Fitting a nanobody to a DNA alkylation repair enzyme

The site on this DNA alkylation repair enzyme from Bacillus thermotolerans poses a chemical problem: its helices mix oily and aromatic side chains with acidic ones. A binder must cover the former without stranding a charge away from water.

Target sequence: MSWLSSLIVKKSWWDTIDVLSPRIIGDMFSRNNELIDLFADQWIEDENIWLQRSAILYQLYYKDKTDEERLFRYIVRRADSKEFFVQKAIGWALRQYAKTRPESVRDFVASHDLKPLSKREALKHLK

Starting nanobody: DVQLVESGGGLVQPGGSLRLSCAASGRTFSRAAMGWFRQAPGKEREFVVAISAIGKISDAVSLEGRFTISRDNAKNTVYLQINSLRPEDTAVYYCASMTFGPSGSGNYLKFDEYWGQGTLVTVSS

This is the structural model for those sequences.
């Protein structure tokens, strides 16, 4: 039995790929937790921004199963990025996680130096 | 393409040690995660231990640290050191090579896995 089949996550217009990629990669990692240590940690350090973005977003729909330490660590690792798609991914990840842990996200944003786009998107629905 | 050849299996006594080797061919070894899996008779294949391209190790908690992985990128080889062998460690041990990254065109992420043919380890008194 194959551990995993080949998986193709098509990169296209970023809005479409964002919805499909986080769900597919997230499902894969949730079923195979060892892949997180093997690939997500590698991806956040890679110079390829799409890999960095995938590392930031794979937990997007994990809700209360989110590994908060890892999520925040990855965001901090790329918080100074000038790349629009990385800044957008940070904002999106935090906005989504705020639906589950709003105080944790509020405290995180207040205590870290995020780019303006990331900060605005992270706090968009918080009061 | 990656081809993997395991070696070092054999018959050992309980309490003994064994070192398995996995020689890889292919230009992407240094970018691959390498791992060891095993399959005991009548059981499903199970994860033993893996090492990422950047050296992060992930191992099966139930194996109590008796299995140590290392990699030698200069030789395109990964090793599995098995200590304090027990009869329940009897299995075929498989080496695996895994990459998960952008396609050549950069338009999508692609996961690839390659498996060796396995090497038999028998622990018997």
């Amino acid at each position: 039995m194959s551990w995993l089949s080949s998986l193709i996550v098509k990169k296209s217009w970023w809005d479409t790929i964002d919805v499909l990629s986080p769900r597919i990669i997230g499902d894969m990692f949730s079923r195979n937790n060892e892949l997180i240590d093997l690939f997500a940690d590698q991806w956040i350090e890679d110079e390829n921004i799409w890999l960095q973005r995938s590392a930031i977003l794979y937990q997007l729909y994990y809700k209360d199963k989110t590994d908060e330490e890892r999520l925040f660590r990855y965001i901090v690792r790329r918080a100074d990025s000038k790349e629009f798609f990385v800044q957008k991914a940070i904002g999106w990840a935090l906005r989504q996680y705020a639906k589950t842990r709003p105080e944790s996200v509020r405290d995180f944003v207040a205590s870290h130096d995020l780019k303006p786009l990331s900060k605005r998107e992270a706090l968009k629905h918080l009061k | 393409d990656v081809q993997l050849v395991e070696s070092g299996g054999g018959l050992v006594q309980p309490g003994g040690s064994l070192r398995l080797s996995c020689a890889a061919s292919g230009r992407t070894f240094s970018r691959a995660a390498m791992g060891w899996f095993r399959q005991a008779p009548g059981k499903e294949r199970e994860f033993v231990v893996a090492i990422s391209a950047i050296g992060k190790i992930s191992d099966a908690v139930s194996l109590e640290g008796r299995f140590t992985i290392s990699r030698d990128n200069a030789k395109n080889t990964v090793y599995l050191q098995i200590n304090s062998l027990r009869p329940e460690d009897t299995a075929v041990y498989y080496c695996a090579s895994m990459t998960f990254g952008p396609s050549g065109s950069g338009n999508y992420l692609k996961f690839d896995e390659y498996w060796g043919q396995g090497t038999l380890v028998t622990v018997s008194s």

All structures and outcomes here are computed, not measured. Numbering runs sequentially along each chain rather than by an antibody scheme. Each step mutates the baseline, the best nanobody so far.

Q: What does I54Q+E113S, in CDR2 and CDR3, do to the starting design?

A: Predicted affinity is higher, making this the baseline. Q54 keeps isoleucine's contact with target Q42, while S113 gives up glutamate's hydrogen bond to target S2 and packing on L4. The nanobody shifts off target W3, and CDR3 picks up target T16, D18 and L51. The new placement may explain the gain, but neither mutation is isolated.

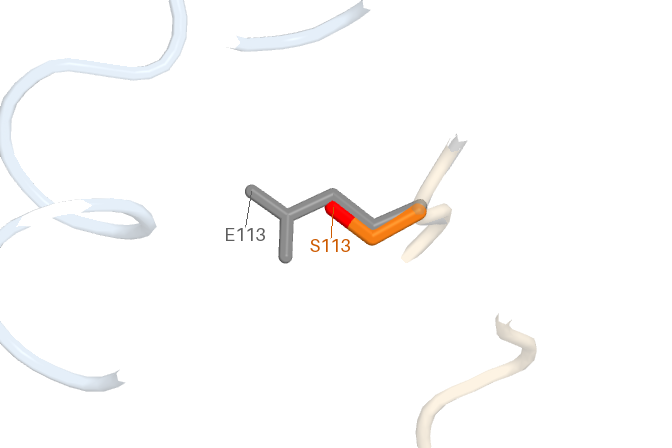
E113S, with no target residue near enough to draw; close-ups show old side chains in gray, new ones in orange and target residues in blue. In every panel, a dashed line is a polar contact in that particular model; the text goes by what most predictions agree on, which may be fewer bonds.

Q: How does F100L+F111L in CDR3 compare?

A: Computed binding drops sharply. L100 retains target F39 and the backbone hydrogen bond to W43, but loses V19, M28 and F29. Position 111 trades target M28 and a backbone bond to I17 for L7. Shrinking both rings together may leave this baseline's hydrophobic contact underfilled.

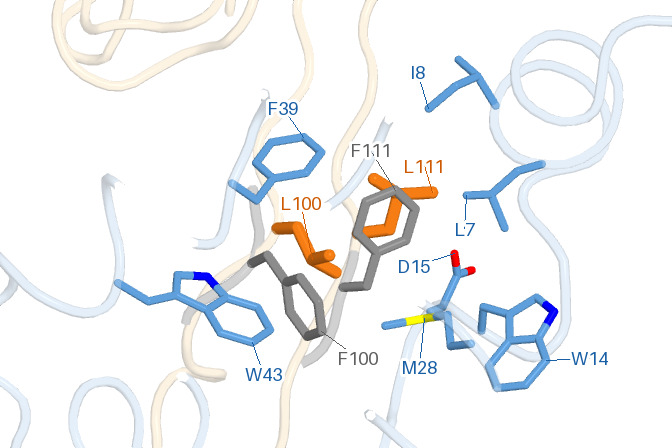
F100L+F111L with target L7, M28, F39 and W43.

Q: What follows from K56N in CDR2 with G106Y+Y108I in CDR3?

A: The variant scores far below the baseline, with no reliable pose. K56 had salt bridges to target D37 and D41, which neutral asparagine cannot form. Y108 lay against target D18 and L20, and G106 grazed W50. Lost charge pairing and a crowded loop are both plausible causes.

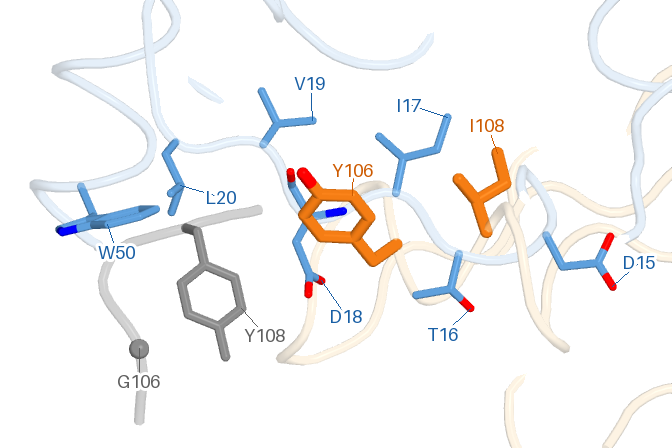
G106Y+Y108I, overlaid on the baseline pose, with target D18, L20 and W50.

Q: And F100V+Y114W in CDR3?

A: Predicted affinity is much lower, and the model cannot place the binder confidently. Y114 only brushed target K11, whereas F100 sat among V19, M28, F29, F39 and W43. Valine's short reach is therefore the likelier problem.

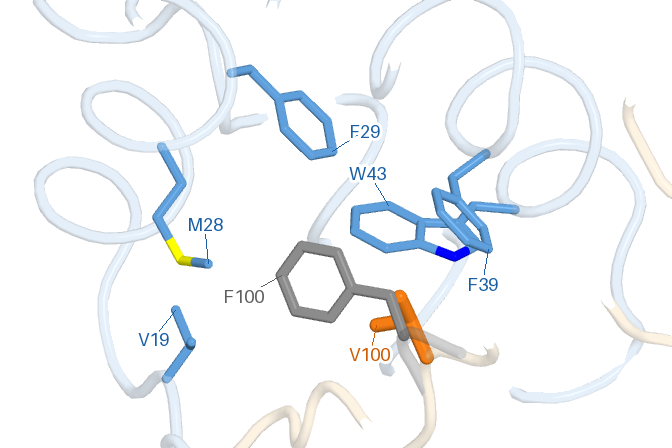
F100V with target V19, M28, F29, F39 and W43.

Q: How does CDR3 respond to P102Y+L109S+F111S?

A: It underperforms badly in silico, leaving no dependable pose. P102 rested on target L51, L109 on W43 and L51, and F111 on M28. Small polar serines probably strip away needed hydrophobic surface, though the tyrosine could also contribute.

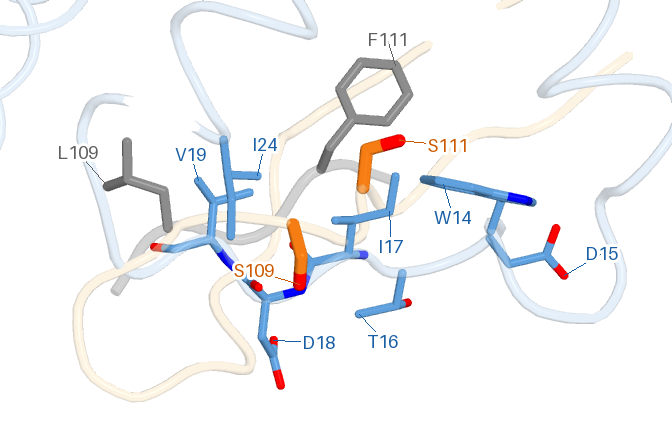
L109S+F111S, overlaid on the baseline pose, with target W14, I17 and V19.

Q: What comes of S58K in CDR2 with S113D in CDR3?

A: Computed binding goes down. Where serine made only glancing contact, K58 lies against target E34 and forms a salt bridge with D37. D113 brushes target I8 instead of K11. The contacts do not explain the loss, though an exposed ion pair often barely repays the cost of shedding water.

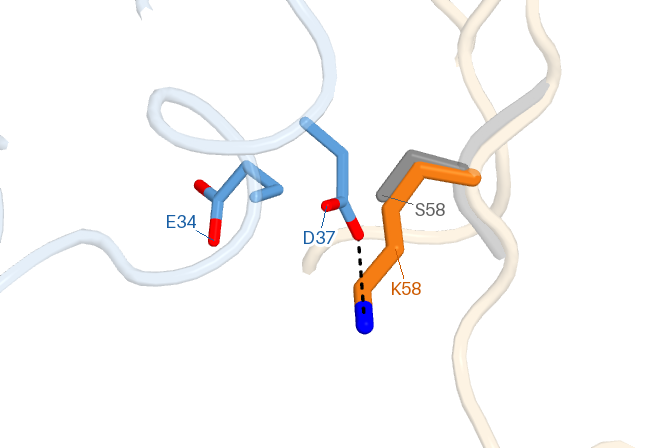
S58K with target E34 and D37.

Q: What if S113D is paired with Y108F, also in CDR3?

A: This scores below the baseline. F108 moves from target D18 toward V19 and S21, keeping L20, and D113 has no stable partner. Binder F100 loses its backbone bond to target W43, and P102 leaves target L51. Aspartate at 113 is common to this loss and the previous one, making it a suspect.

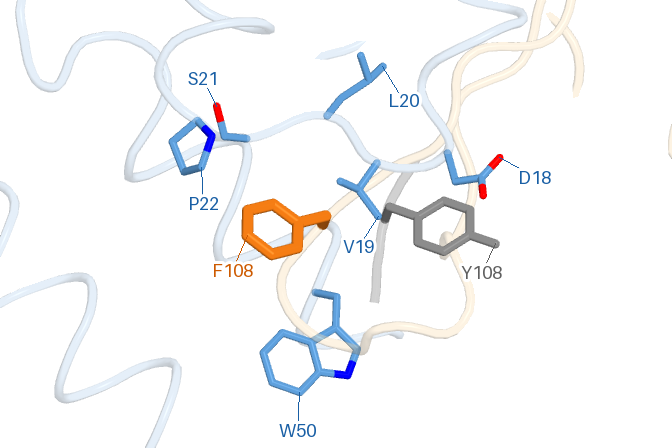
Y108F with target D18, V19, L20 and S21.

Q: What does F100L+P102L+N107Y in CDR3 do?

A: It outperforms the baseline in silico and replaces it. L100 holds target F39 and W43, backbone bond included. L102 extends proline's contact with target L51 to V19 and N48, and Y107 pairs its backbone with target V19. These gains may offset the smaller side chain at 100. F100L also belonged to a large loss, so its surroundings seem to matter.

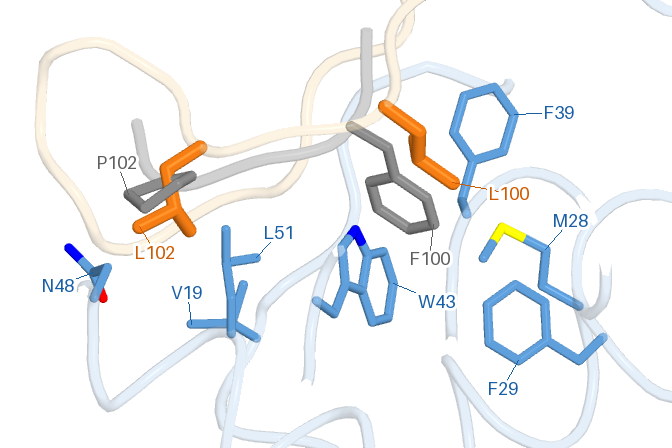
F100L+P102L with target V19, F39, W43, N48 and L51.

Q: What about S58L in CDR2 with S113V in CDR3?

A: Predicted affinity is higher, and both mutations join the baseline. L58 adds target E34 to serine's contact with L38. V113 loses a hydrogen bond to target K11 and finds no lasting partner. Better nonpolar coverage at 58 is the natural inference, though it is not tested alone.

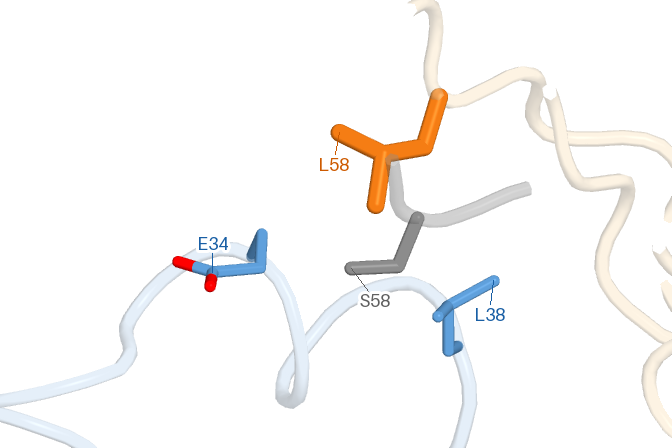
S58L with target E34 and L38.

Q: How does L100H+V113I in CDR3 fare?

A: Computed binding falls steeply, and no trustworthy pose emerges. V113 had no regular contact to lose, but L100 lay against target F39 and W43. Histidine's polar ring probably suits that aromatic patch poorly.

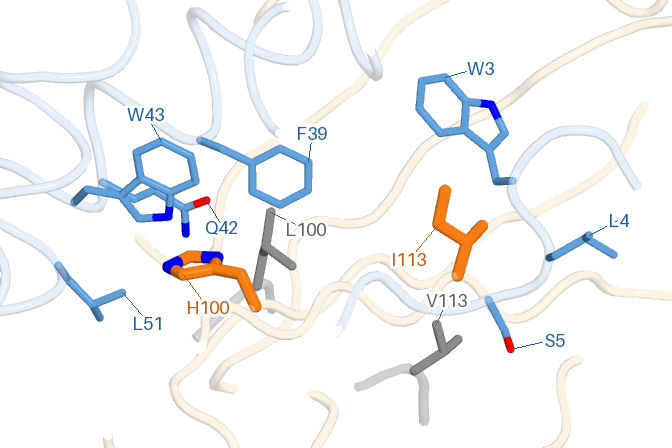
L100H+V113I with target F39, Q42 and W43.

Q: What is the effect of Y107G+F111L in CDR3?

A: It scores level with the baseline, which stays. G107 bonds to target V19 through its backbone, needing no side chain. L111 keeps target F39 and exchanges L7 for I8 and W14. Leucines at both 100 and 111 are thus tolerated here, so their earlier loss appears to depend on the rest of the design.

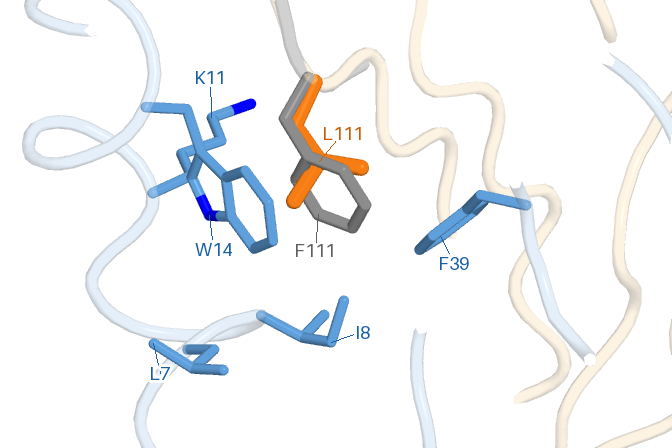
F111L with target L7, I8, W14 and F39.

Q: And L102S+Y108M in CDR3?

A: Predicted affinity is essentially unchanged, so neither is kept. S102 leaves target L51 but touches V19 and hydrogen-bonds to N48. M108 lies along target D15 through D18, where tyrosine only skimmed V19. The new contacts may balance the lost packing.

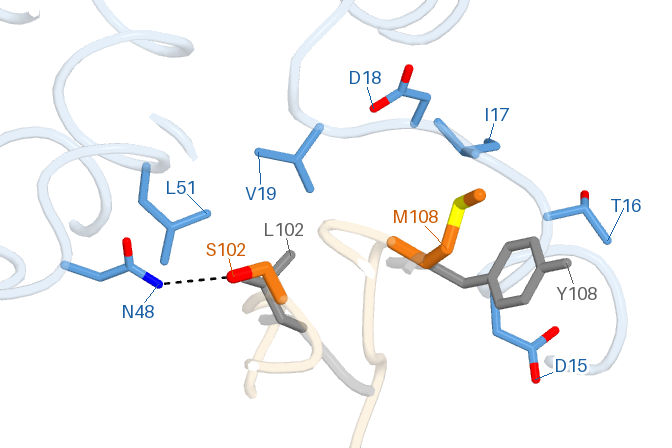
L102S+Y108M with target D15 through V19, N48 and L51.

Q: What results from Q54K in CDR2 with L100V+V113A in CDR3?

A: The variant scores far below the baseline and lacks a credible pose. Q54 had touched target D41 and hydrogen-bonded to Q42, while L100 covered target F39 and W43. Valine at 100 again accompanies a large loss, suggesting it is too short, although the other mutations share suspicion.

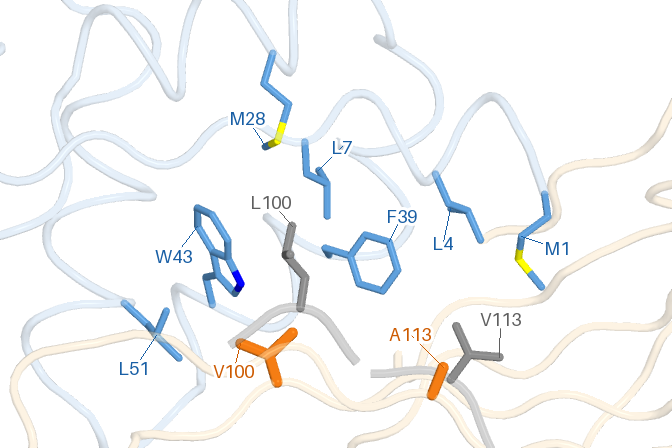
L100V+V113A, overlaid on the baseline pose, with target M28, F39 and W43.

Q: How does L102I+Y107G in CDR3 compare?

A: Computed binding holds steady, and the baseline remains. I102 keeps target L51 and adds V19 and W50, while G107 again pairs with the target V19 backbone. Position 102 seems accommodating, and the ring at 107 looks dispensable.

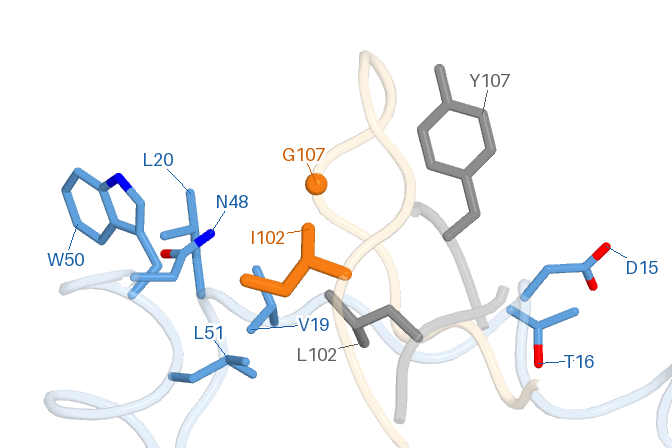
L102I+Y107G with target V19, W50 and L51.

Q: What does I51L in CDR2 do together with F111R+V113A in CDR3?

A: Predicted affinity is far lower. Positions 51 and 113 contribute little contact before or after, but R111 abandons phenylalanine's place against target L7 and F39. The pose shifts, parting binder Q54 from target D41 and Q42, and binder L109 from target M28. A charge in this oily spot is the likeliest cause.

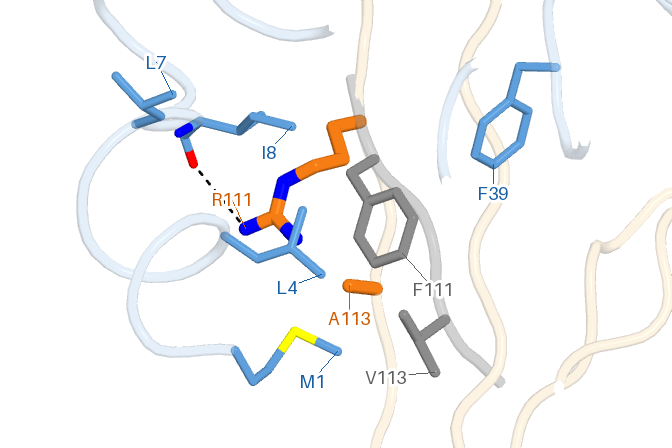
F111R+V113A with target L7, I8 and F39.

Q: What about I51T in CDR2 with L100I+G106E in CDR3?

A: It underperforms in silico. T51 grazes target L38 as isoleucine did. I100 preserves leucine's contacts and adds target W14, while E106 loses glycine's light touch on target V19. Binder K56 also comes near the like-charged target R70. Repulsion or an altered loop shape could be responsible, but the contacts give no clear answer.

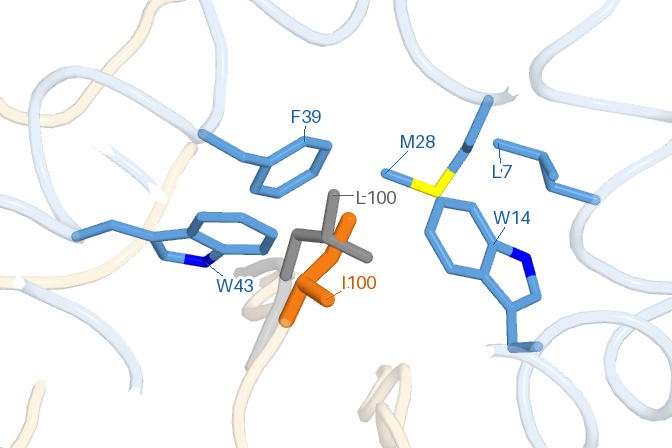
L100I with target W14, F39 and W43.

The best design overall carries I54Q+S58L+F100L+P102L+N107Y+E113V. Its predicted binding is far above that of the start, with moderate confidence in the modelled interface.

Final nanobody: DVQLVESGGGLVQPGGSLRLSCAASGRTFSRAAMGWFRQAPGKEREFVVAISAQGKILDAVSLEGRFTISRDNAKNTVYLQINSLRPEDTAVYYCASMTLGLSGSGYYLKFDVYWGQGTLVTVSS

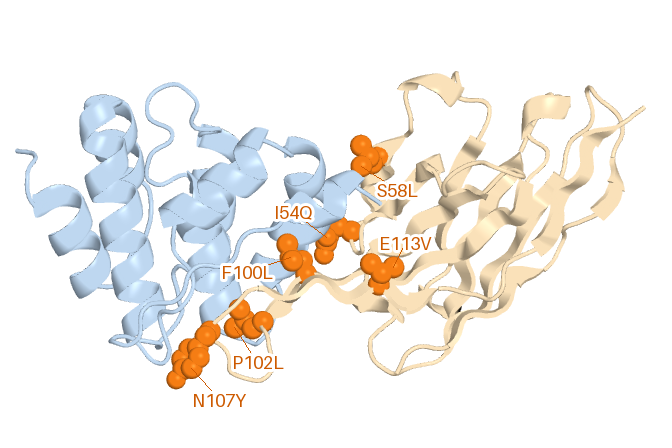
The final complex, with the target pale blue, the binder pale orange and mutated side chains as orange spheres.

The predictions favor a hydrophobic CDR3 against target M28, F39 and W43. Binder position 100 does best with leucine or phenylalanine, its backbone bonded to W43. Position 111 takes phenylalanine or, in the right setting, leucine, and M98 and L109 complete the patch. Positions 102, 107 and 108 allow more variety.

In CDR2, the favored arrangement puts A50, S52 and L58 over target L38, with Q54 hydrogen-bonded to target Q42 and K56 paired with target D37.

The predictions argue against valine or histidine at 100, arginine at 111, serines at 109 and 111, aspartate at 113 and removing the charge at 56. Each warning is an inference from mutations made in combination.